Client: What is the target?

Consultant: It is an archaeal nucleotidyltransferase domain protein, possibly just one domain of it. The site spans helices near both ends of the chain, a strand, and neighbouring loops.

Client: Here is the target sequence: MFVVAVAYVKTIAQFKDRLVKEFEDWIESIVLYGSVAKNKTHRNSDIDILLVTRDNDKRLYDKISKIRTKIDLENNTLTSLVHMSSEELERYIKLGSPFVKSVAEEGVILYDSGIFKKFRESLVIKG

And here is the starting nanobody: EVQLVESGGGLVQAGGSLRLSCVASGIDLRYYIMAWYRQPPGNERDWVATIVGDQTDYADSVKGRFTVSRDNAKNTLYLQMNSLEPEDTATYYCWDFANNIWGQGTLVTVSS

A model of the two together, with the target as the first chain:
């Protein structure tokens, strides 16, 4: 368990640091969810990441996907990205998306410009 | 603005115990990867422990002697240090992974 957790932290750190350094102006939030975020890690666990960006620029996403693949190969890990823009996140919040609600309730923040914290706080108030 | 404030350091005899505190503001500790590091005099910072959600992990040198816990109501991270050795002498820091924010540290001195 601890060895797997340490290995995932390395991939998560490398991925977060590269994304923030290279795409700072475009990235709004990076949130870890799923089994790694919930203490249910084992050898085959995916690192599940929600990536929130300012818009849906496919060229920038493709560059990030290549970075993900390179880091995964180097560390023998498997990272699954779910991507949405900040506008899409707001829409899914208004629609009551079970996925977005689950990530807000259980997700671990790797990076946030403030949008996800604000969303999470609004859920607590509304009850 | 994220701030981390460590406290609880001091002078203790070998074999003794201390509990360090890290009070956080600007973040909710439940949702962040947090870690304890220590910097022995004249050396680089060494990883001590990490907490992710309810999962904890420890450096081999402290495993079985140190325990990380979190009090969500007080938004405070703890490091319980038992069976202290002179080699544990260091300034202890808590660290917020997402924001790359360090506290100012609290000094622990373990005498023979």
């Amino acid at each position: 368990m601890f060895v797997v957790a340490v290995a995932y932290v390395k991939t998560i750190a490398q991925f977060k640091d590269r994304l923030v350094k290279e795409f700072e102006d475009w990235i709004e939030s990076i949130v870890l969810y799923g089994s790694v975020a919930k203490n249910k890690t084992h050898r085959n666990s995916d690192i599940d990441i929600l990536l929130v960006t300012r818009d849906n620029d496919k060229r920038l996403y493709d560059k990030i996907s290549k970075i993900r693949t390179k880091i995964d190969l180097e560390n023998n890990t498997l990272t699954s990205l779910v991507h949405m823009s900040s506008e899409e996140l707001e829409r899914y919040i208004k629609l009551g998306s079970p996925f977005v609600k689950s990530v807000a309730e259980e997700g671990v923040i790797l990076y946030d410009s403030g949008i996800f914290k604000k969303f999470r706080e609004s859920l607590v108030i509304k009850g | 603005e994220v701030q981390l404030v460590e406290s609880g350091g001091g002078l203790v005899q070998a074999g003794g115990s201390l509990r360090l505190s890290c009070v956080a503001s600007g973040i909710d500790l439940r949702y962040y990867i947090m870690a304890w590091y220590r910097q022995p005099p004249g050396n680089e910072r060494d990883w001590v422990a990490t907490i992710v959600g309810d999962q904890t992990d420890y450096a081999d040198s402290v495993k079985g002697r140190f325990t990380v816990s979190r009090d969500n109501a007080k938004n405070t991270l703890y490091l319980q240090m038992n069976s202290l050795e002179p080699e544990d002498t260091a300034t202890y820091y808590c660290w917020d992974f997402a924001n790359n924010i360090w506290g100012q540290g609290t000094l622990v001195t373990v005498s023979s």

How do they meet?

Consultant: Numbering runs sequentially along each chain, not by an antibody scheme. The binder's CDR1 lies along the target's strand at V108 and I109, CDR2 reaches target F2 and N39, and CDR3 sits between that strand and the helix bearing A13 and K16. All structures and outcomes here are computed, with a predicted interface score standing in for any assay. Each design is compared with its parent, the best so far.

Client: What happens with Y31→K, F97→Y and A98→V in the binder?

Consultant: That design scores far below the parent. It has no reliable pose, so its contacts are unknown. In the parent, Y31 lies against target R120, F97 against I12, A13, K16 and L110, and A98 against I109 and L110. A positive charge beside arginine, or extra bulk at the other two positions, could be responsible.

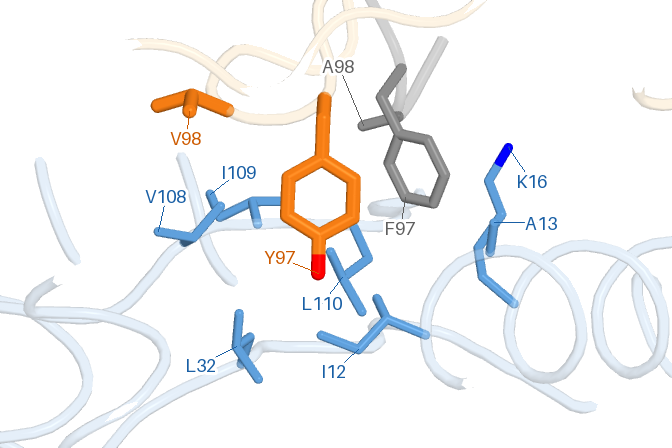
F97→Y and A98→V near target A13, K16 and L110, with old side chains gray, new ones orange and target residues blue. Here and below, any dashes link polar atoms that lie close in one sampled model; some don't hold up in repeat predictions, and the text doesn't count them.

Client: What about I33→S, D54→N and A98→L?

Consultant: The score falls far below the parent's, and the binder cannot be placed with confidence. Serine removes the hydrophobic side chain resting on target V108, while leucine may crowd the strand. D54 only grazes target N39 in the parent.

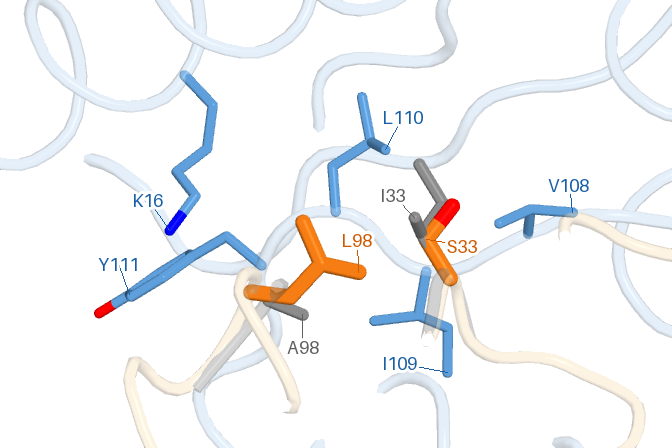
A98→L and I33→S overlaid on the parent's pose, near target V108, I109 and L110.

Client: And Y32→M, I33→G and D57→Y?

Consultant: This also scores far below the parent, without a dependable pose. The original residues contact target I109, V108 and F2, respectively. Stripping the side chain from position 33 plausibly costs packing, but the edits cannot be separated.

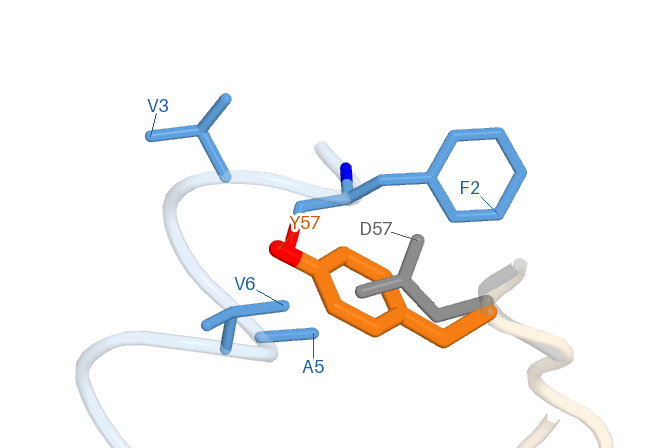
D57→Y overlaid on the parent's pose, near target F2, A5 and V6.

Client: How do Y31→D, Y32→I and Q55→H fare?

Consultant: They score far below the parent, and the placement is uncertain. CDR1 loses the rings that meet target R120 and I109, and CDR2 changes beside target N39. Aspartate might be expected to suit R120, but it does not rescue this combination.

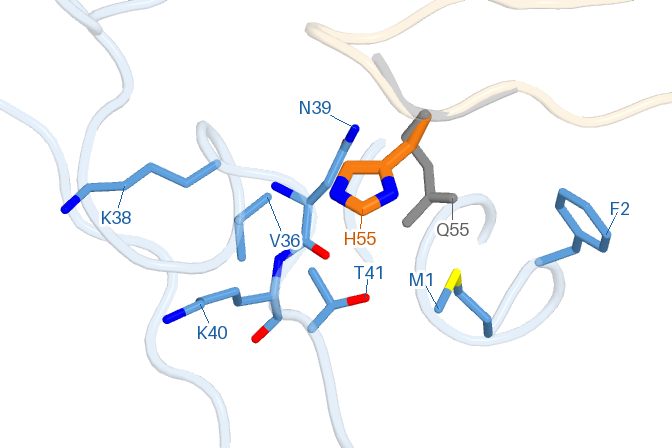
Q55→H overlaid on the parent's pose, near target N39, K40 and T41.

Client: What does Y31→I do alone?

Consultant: It is enough to put the score far below the parent's, with no trustworthy pose. Y31 makes a backbone-to-backbone hydrogen bond with target I109 and packs against R120. A shorter, branched side chain apparently cannot stand in for its flat ring.

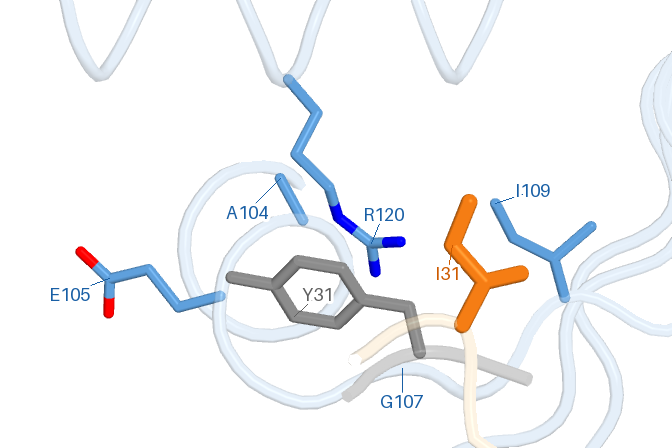
Y31→I overlaid on the parent's pose, near target I109 and R120.

Client: What about N100→E in CDR3?

Consultant: It scores above the parent and takes its place. Asparagine has no consistent contact, whereas glutamate forms a salt bridge with target K16, which seems to outweigh the nearby negative charge of target D17. Elsewhere, binder W47 gains packing on target V4, D54 packs on N39, and Q55 hydrogen-bonds to Y8.

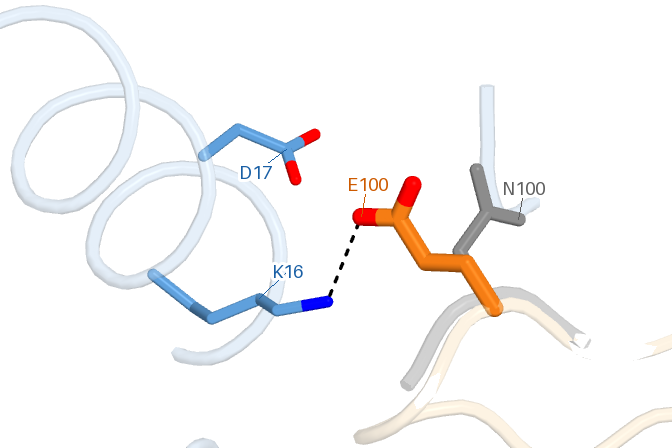
N100→E beside target K16 and D17.

Client: With E100 in place, what do M34→L, V52→I and D54→A do?

Consultant: Together they score above the parent, and all three carry forward. In CDR2, the longer I52 turns a glancing contact with target V9 into hydrophobic packing. A54 still rests on target N39, though the backbone hydrogen bonds from binder positions 54 and 55 to that residue disappear. Position 34 has no regular contact either way. Better packing may explain the gain, but no edit is isolated.

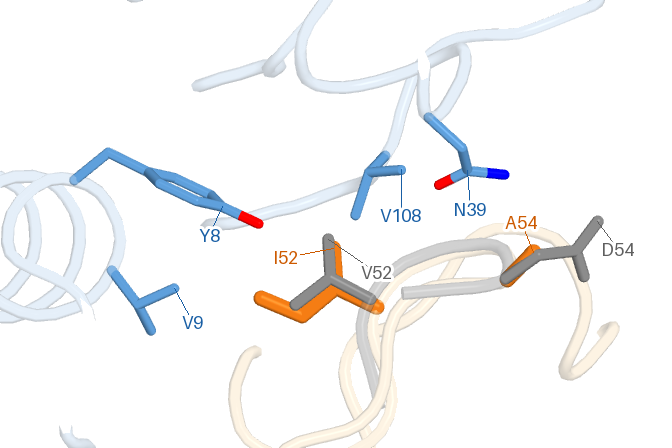
V52→I and D54→A near target V9 and N39.

Client: How about T50→M, F97→I and A98→I?

Consultant: The result scores far below the parent and lacks a reliable pose. T50 only brushes target F2 and V4, but F97 now packs against F2, A13, K16 and L110. Losing that ring while enlarging its neighbour may spoil the fit of CDR3.

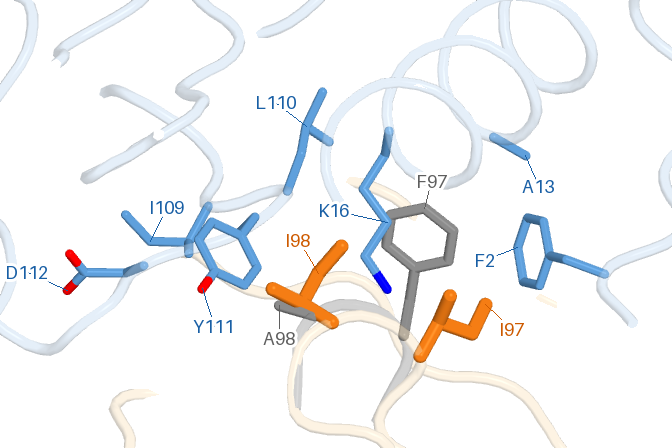
F97→I and A98→I overlaid on the parent's pose, near target A13, K16 and L110.

Client: And I33→W, T50→V and W95→I?

Consultant: These score far below the parent, with the binding position unresolved. Tryptophan may be too large where I33 meets target V108, and binder W95 gives up the ring that packs on target F2. Position 50 also loses its hydroxyl.

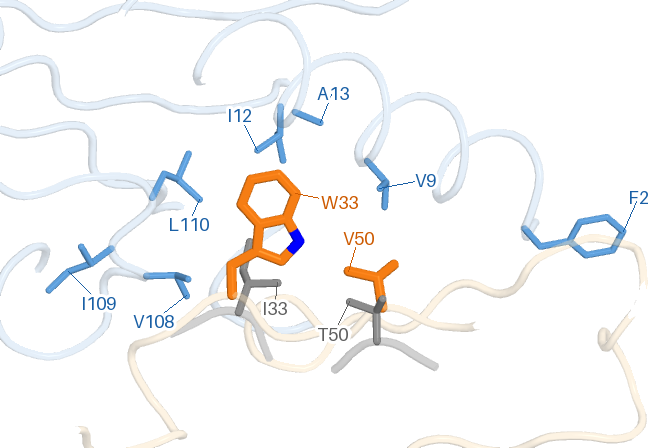
I33→W and T50→V near target F2, V108 and L110.

Client: What comes of G26→R, Y31→R and T50→A?

Consultant: A score far below the parent's, and no convincing pose. In this parent, Y31 also hydrogen-bonds to the backbone of target E105. The new CDR1 arginines would sit near target K117 and R120, so charge repulsion could compound the loss of the ring.

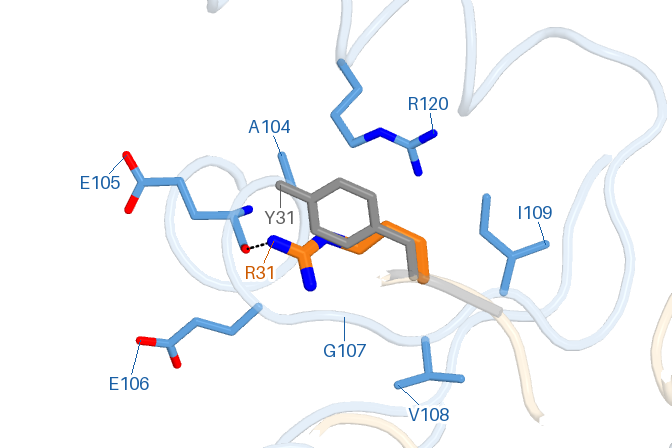
Y31→R near target E105, I109 and R120.

Client: What about G53→F, A54→S and A98→T?

Consultant: This design scores far below the parent, and its pose is uncertain. G53 has no stable contact to lose, though a ring there could distort CDR2. The other edits put hydroxyls where alanines pack on target N39 and on I109 and L110. Any of them could contribute.

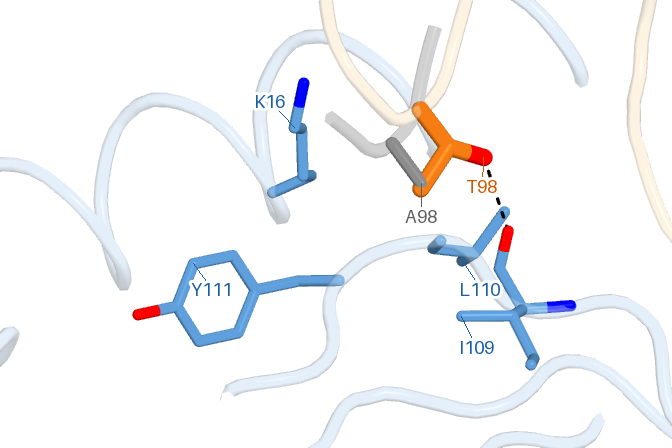
A98→T near target K16, I109 and L110.

Client: How does Y31→P compare?

Consultant: It scores far below the parent. Proline keeps the backbone hydrogen bond with target I109 and packs on I109 and R120, but loses the bond to E105. Binder A98 also stops packing on target I109, and binder R30 comes close to the like-charged R120. Backbone pairing alone appears insufficient.

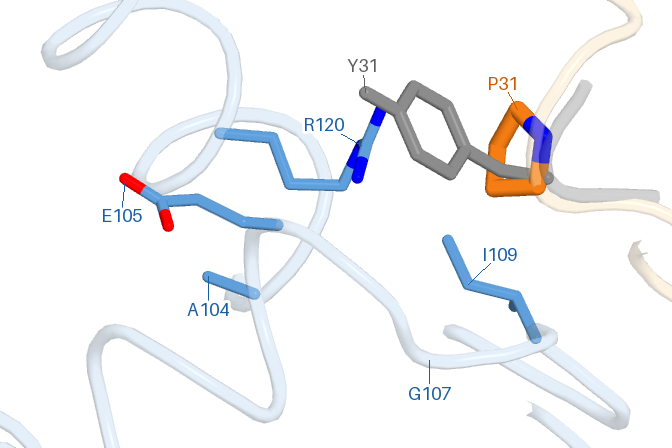
Y31→P near target E105, I109 and R120.

Client: And Y31→L?

Consultant: Leucine scores below the parent, a smaller drop than with proline or isoleucine. It retains the backbone bond with target I109 and packs against E106 and R120. Its side chain cannot donate a hydrogen bond to the E105 backbone, which may account for the shortfall.

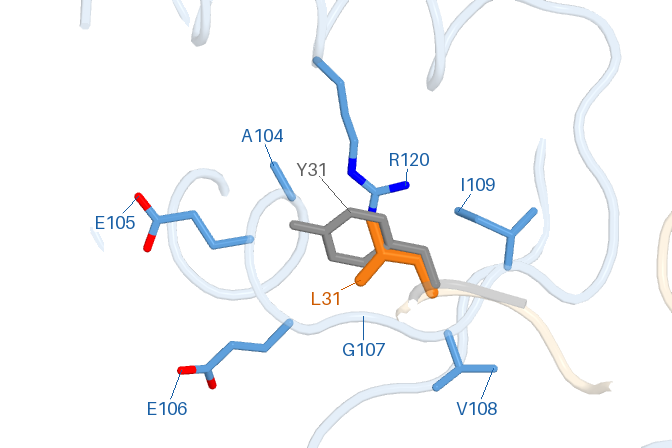
Y31→L near target E105, E106 and R120.

Client: What does F97→M do?

Consultant: It scores below the parent. Methionine keeps the backbone hydrogen bond to target K16 and the contact with A13, but loses packing on F2, K16 and L110. A broad ring seems to fill this space better than a slender, flexible chain.

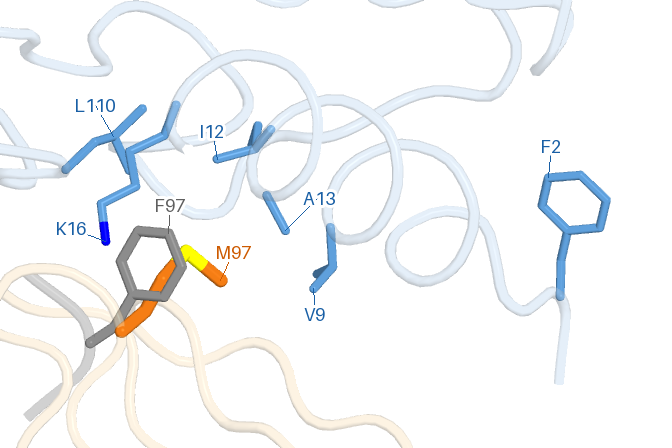
F97→M near target F2, A13, K16 and L110.

Client: What about I33→T, I52→L and G53→I?

Consultant: That combination scores far below the parent and yields no dependable pose. Threonine offers target V108 less hydrophobic surface, leucine reshapes the side chain touching V9, and isoleucine restricts the backbone at 53. Their separate effects are unknown.

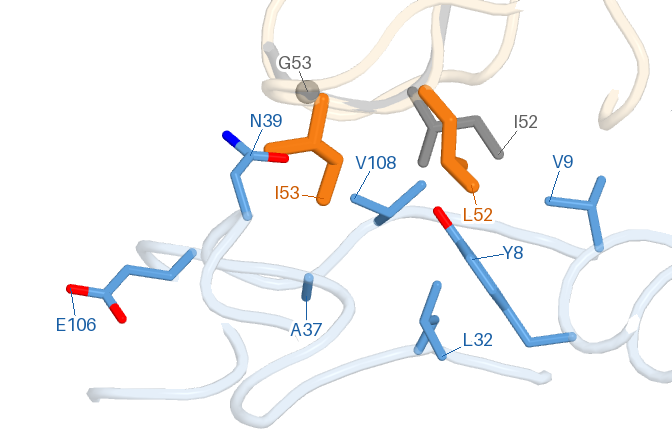
I52→L and G53→I overlaid on the parent's pose, near target V9, A37 and N39.

Client: How do Y31→W, Q55→N and D57→V fare?

Consultant: They score above the parent, and this design becomes the new one. W31 keeps tyrosine's hydrogen bonds to target E105 and I109 and its packing on R120, while also reaching V124. N55 gives up glutamine's contacts with target Y8 and N39, instead packing on V4, K40 and T41 and hydrogen-bonding to the backbones of V36 and T41. V57 trades a bond to the target's A5 backbone for hydrophobic packing on V4, V6 and V9. Each looks helpful, but the gain belongs to the set.

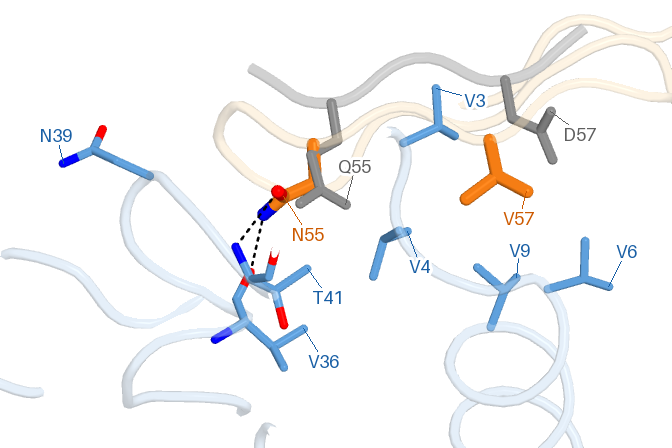
Q55→N and D57→V near target V4, V6, V9, V36 and T41.

Client: From there, what about G26→Q, N55→Y and E100→D?

Consultant: The score drops far below the parent's. Q26 preserves the backbone hydrogen bond to target K117, and binder V57 gains contact with target A5. But Y55 replaces asparagine's network with packing on target N39, and D100 loses the K16 salt bridge, probably because it is shorter. Both losses could matter.

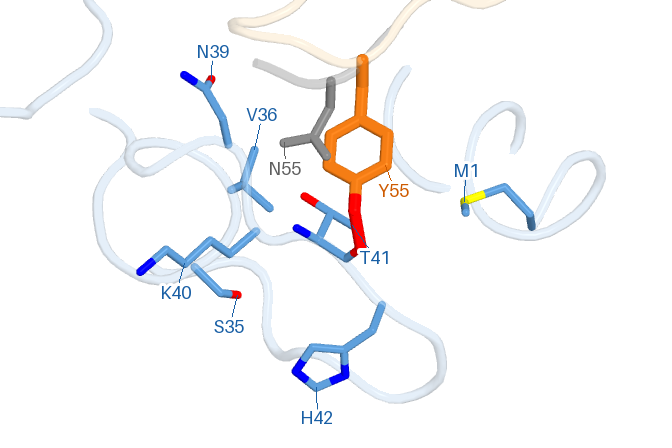
N55→Y near target V36, N39 and T41.

Client: And G26→T, G53→Y and N55→M?

Consultant: This scores below the parent. Y53 adds packing on target A37, K38 and V108 and a hydrogen bond to the E106 backbone, while binder V57 picks up target A5. However, T26 loses the bond to target K117, and M55 merely skims V36 and T41. The lost hydrogen bonds may outweigh the additions.

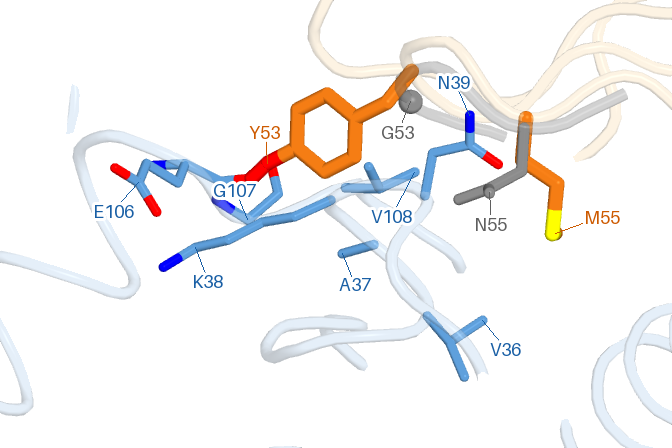
N55→M and G53→Y near target V36, A37, K38 and E106.

Client: What happens with Y32→W, I52→L and A98→G?

Consultant: They score far below the parent. W32 still packs on target I109, and L52 sits more firmly on target L32 and V36, but G98 loses alanine's packing on I109 and L110. Binder W31 also loses target E105 and V124, and binder N55 loses target V4, suggesting that the whole interface shifts.

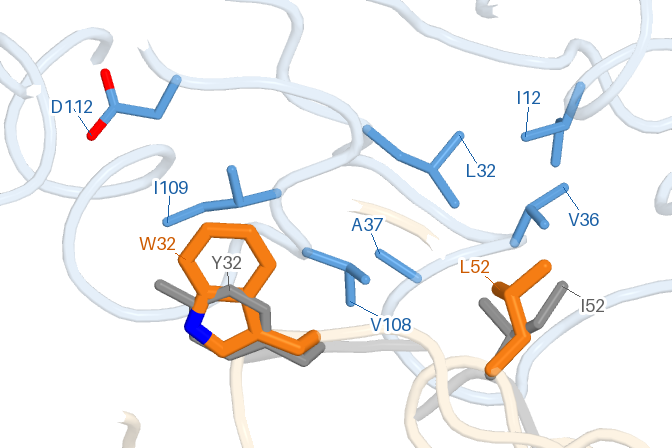
I52→L and Y32→W near target L32, V36 and I109.

Client: Which design is best overall?

Consultant: The one carrying Y31→W, M34→L, V52→I, D54→A, Q55→N, D57→V and N100→E. It scores far above the start, and its interface is predicted with confidence. Its sequence is: EVQLVESGGGLVQAGGSLRLSCVASGIDLRWYILAWYRQPPGNERDWVATIIGANTVYADSVKGRFTVSRDNAKNTLYLQMNSLEPEDTATYYCWDFANEIWGQGTLVTVSS

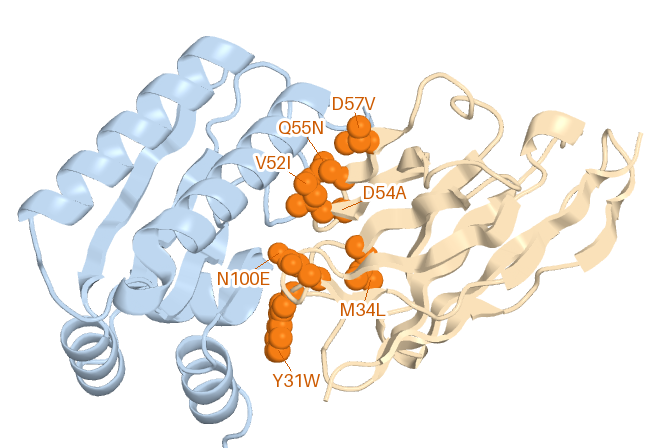
The final complex, with the target pale blue, the binder pale orange and side chains that differ from the start as orange spheres.

Client: So what does this target want from a binder?

Consultant: The predictions favor an aromatic residue at binder position 31 that can lie against target R120 and hydrogen-bond to the E105 backbone, while its own backbone pairs with I109. They also favor phenylalanine at 97, between the target's helix and strand, and glutamate at 100, reaching target K16. Single edits support these three positions.

The evidence elsewhere comes from combined edits and is less certain. It favors keeping binder Y32, I33 and a small A98 against target V108 to L110, and G26 beside target K117. In CDR2 it favors isoleucine at 52, alanine at 54, asparagine at 55 to bond with the target's loop backbone, and valine at 57 against target V4, V6 and V9.

The predictions argue against aliphatic residues or proline at 31 and against losing the ring at 97. More tentatively, they disfavor charge at 31, replacing I33 or A98, bulky residues at 55, and shortening E100.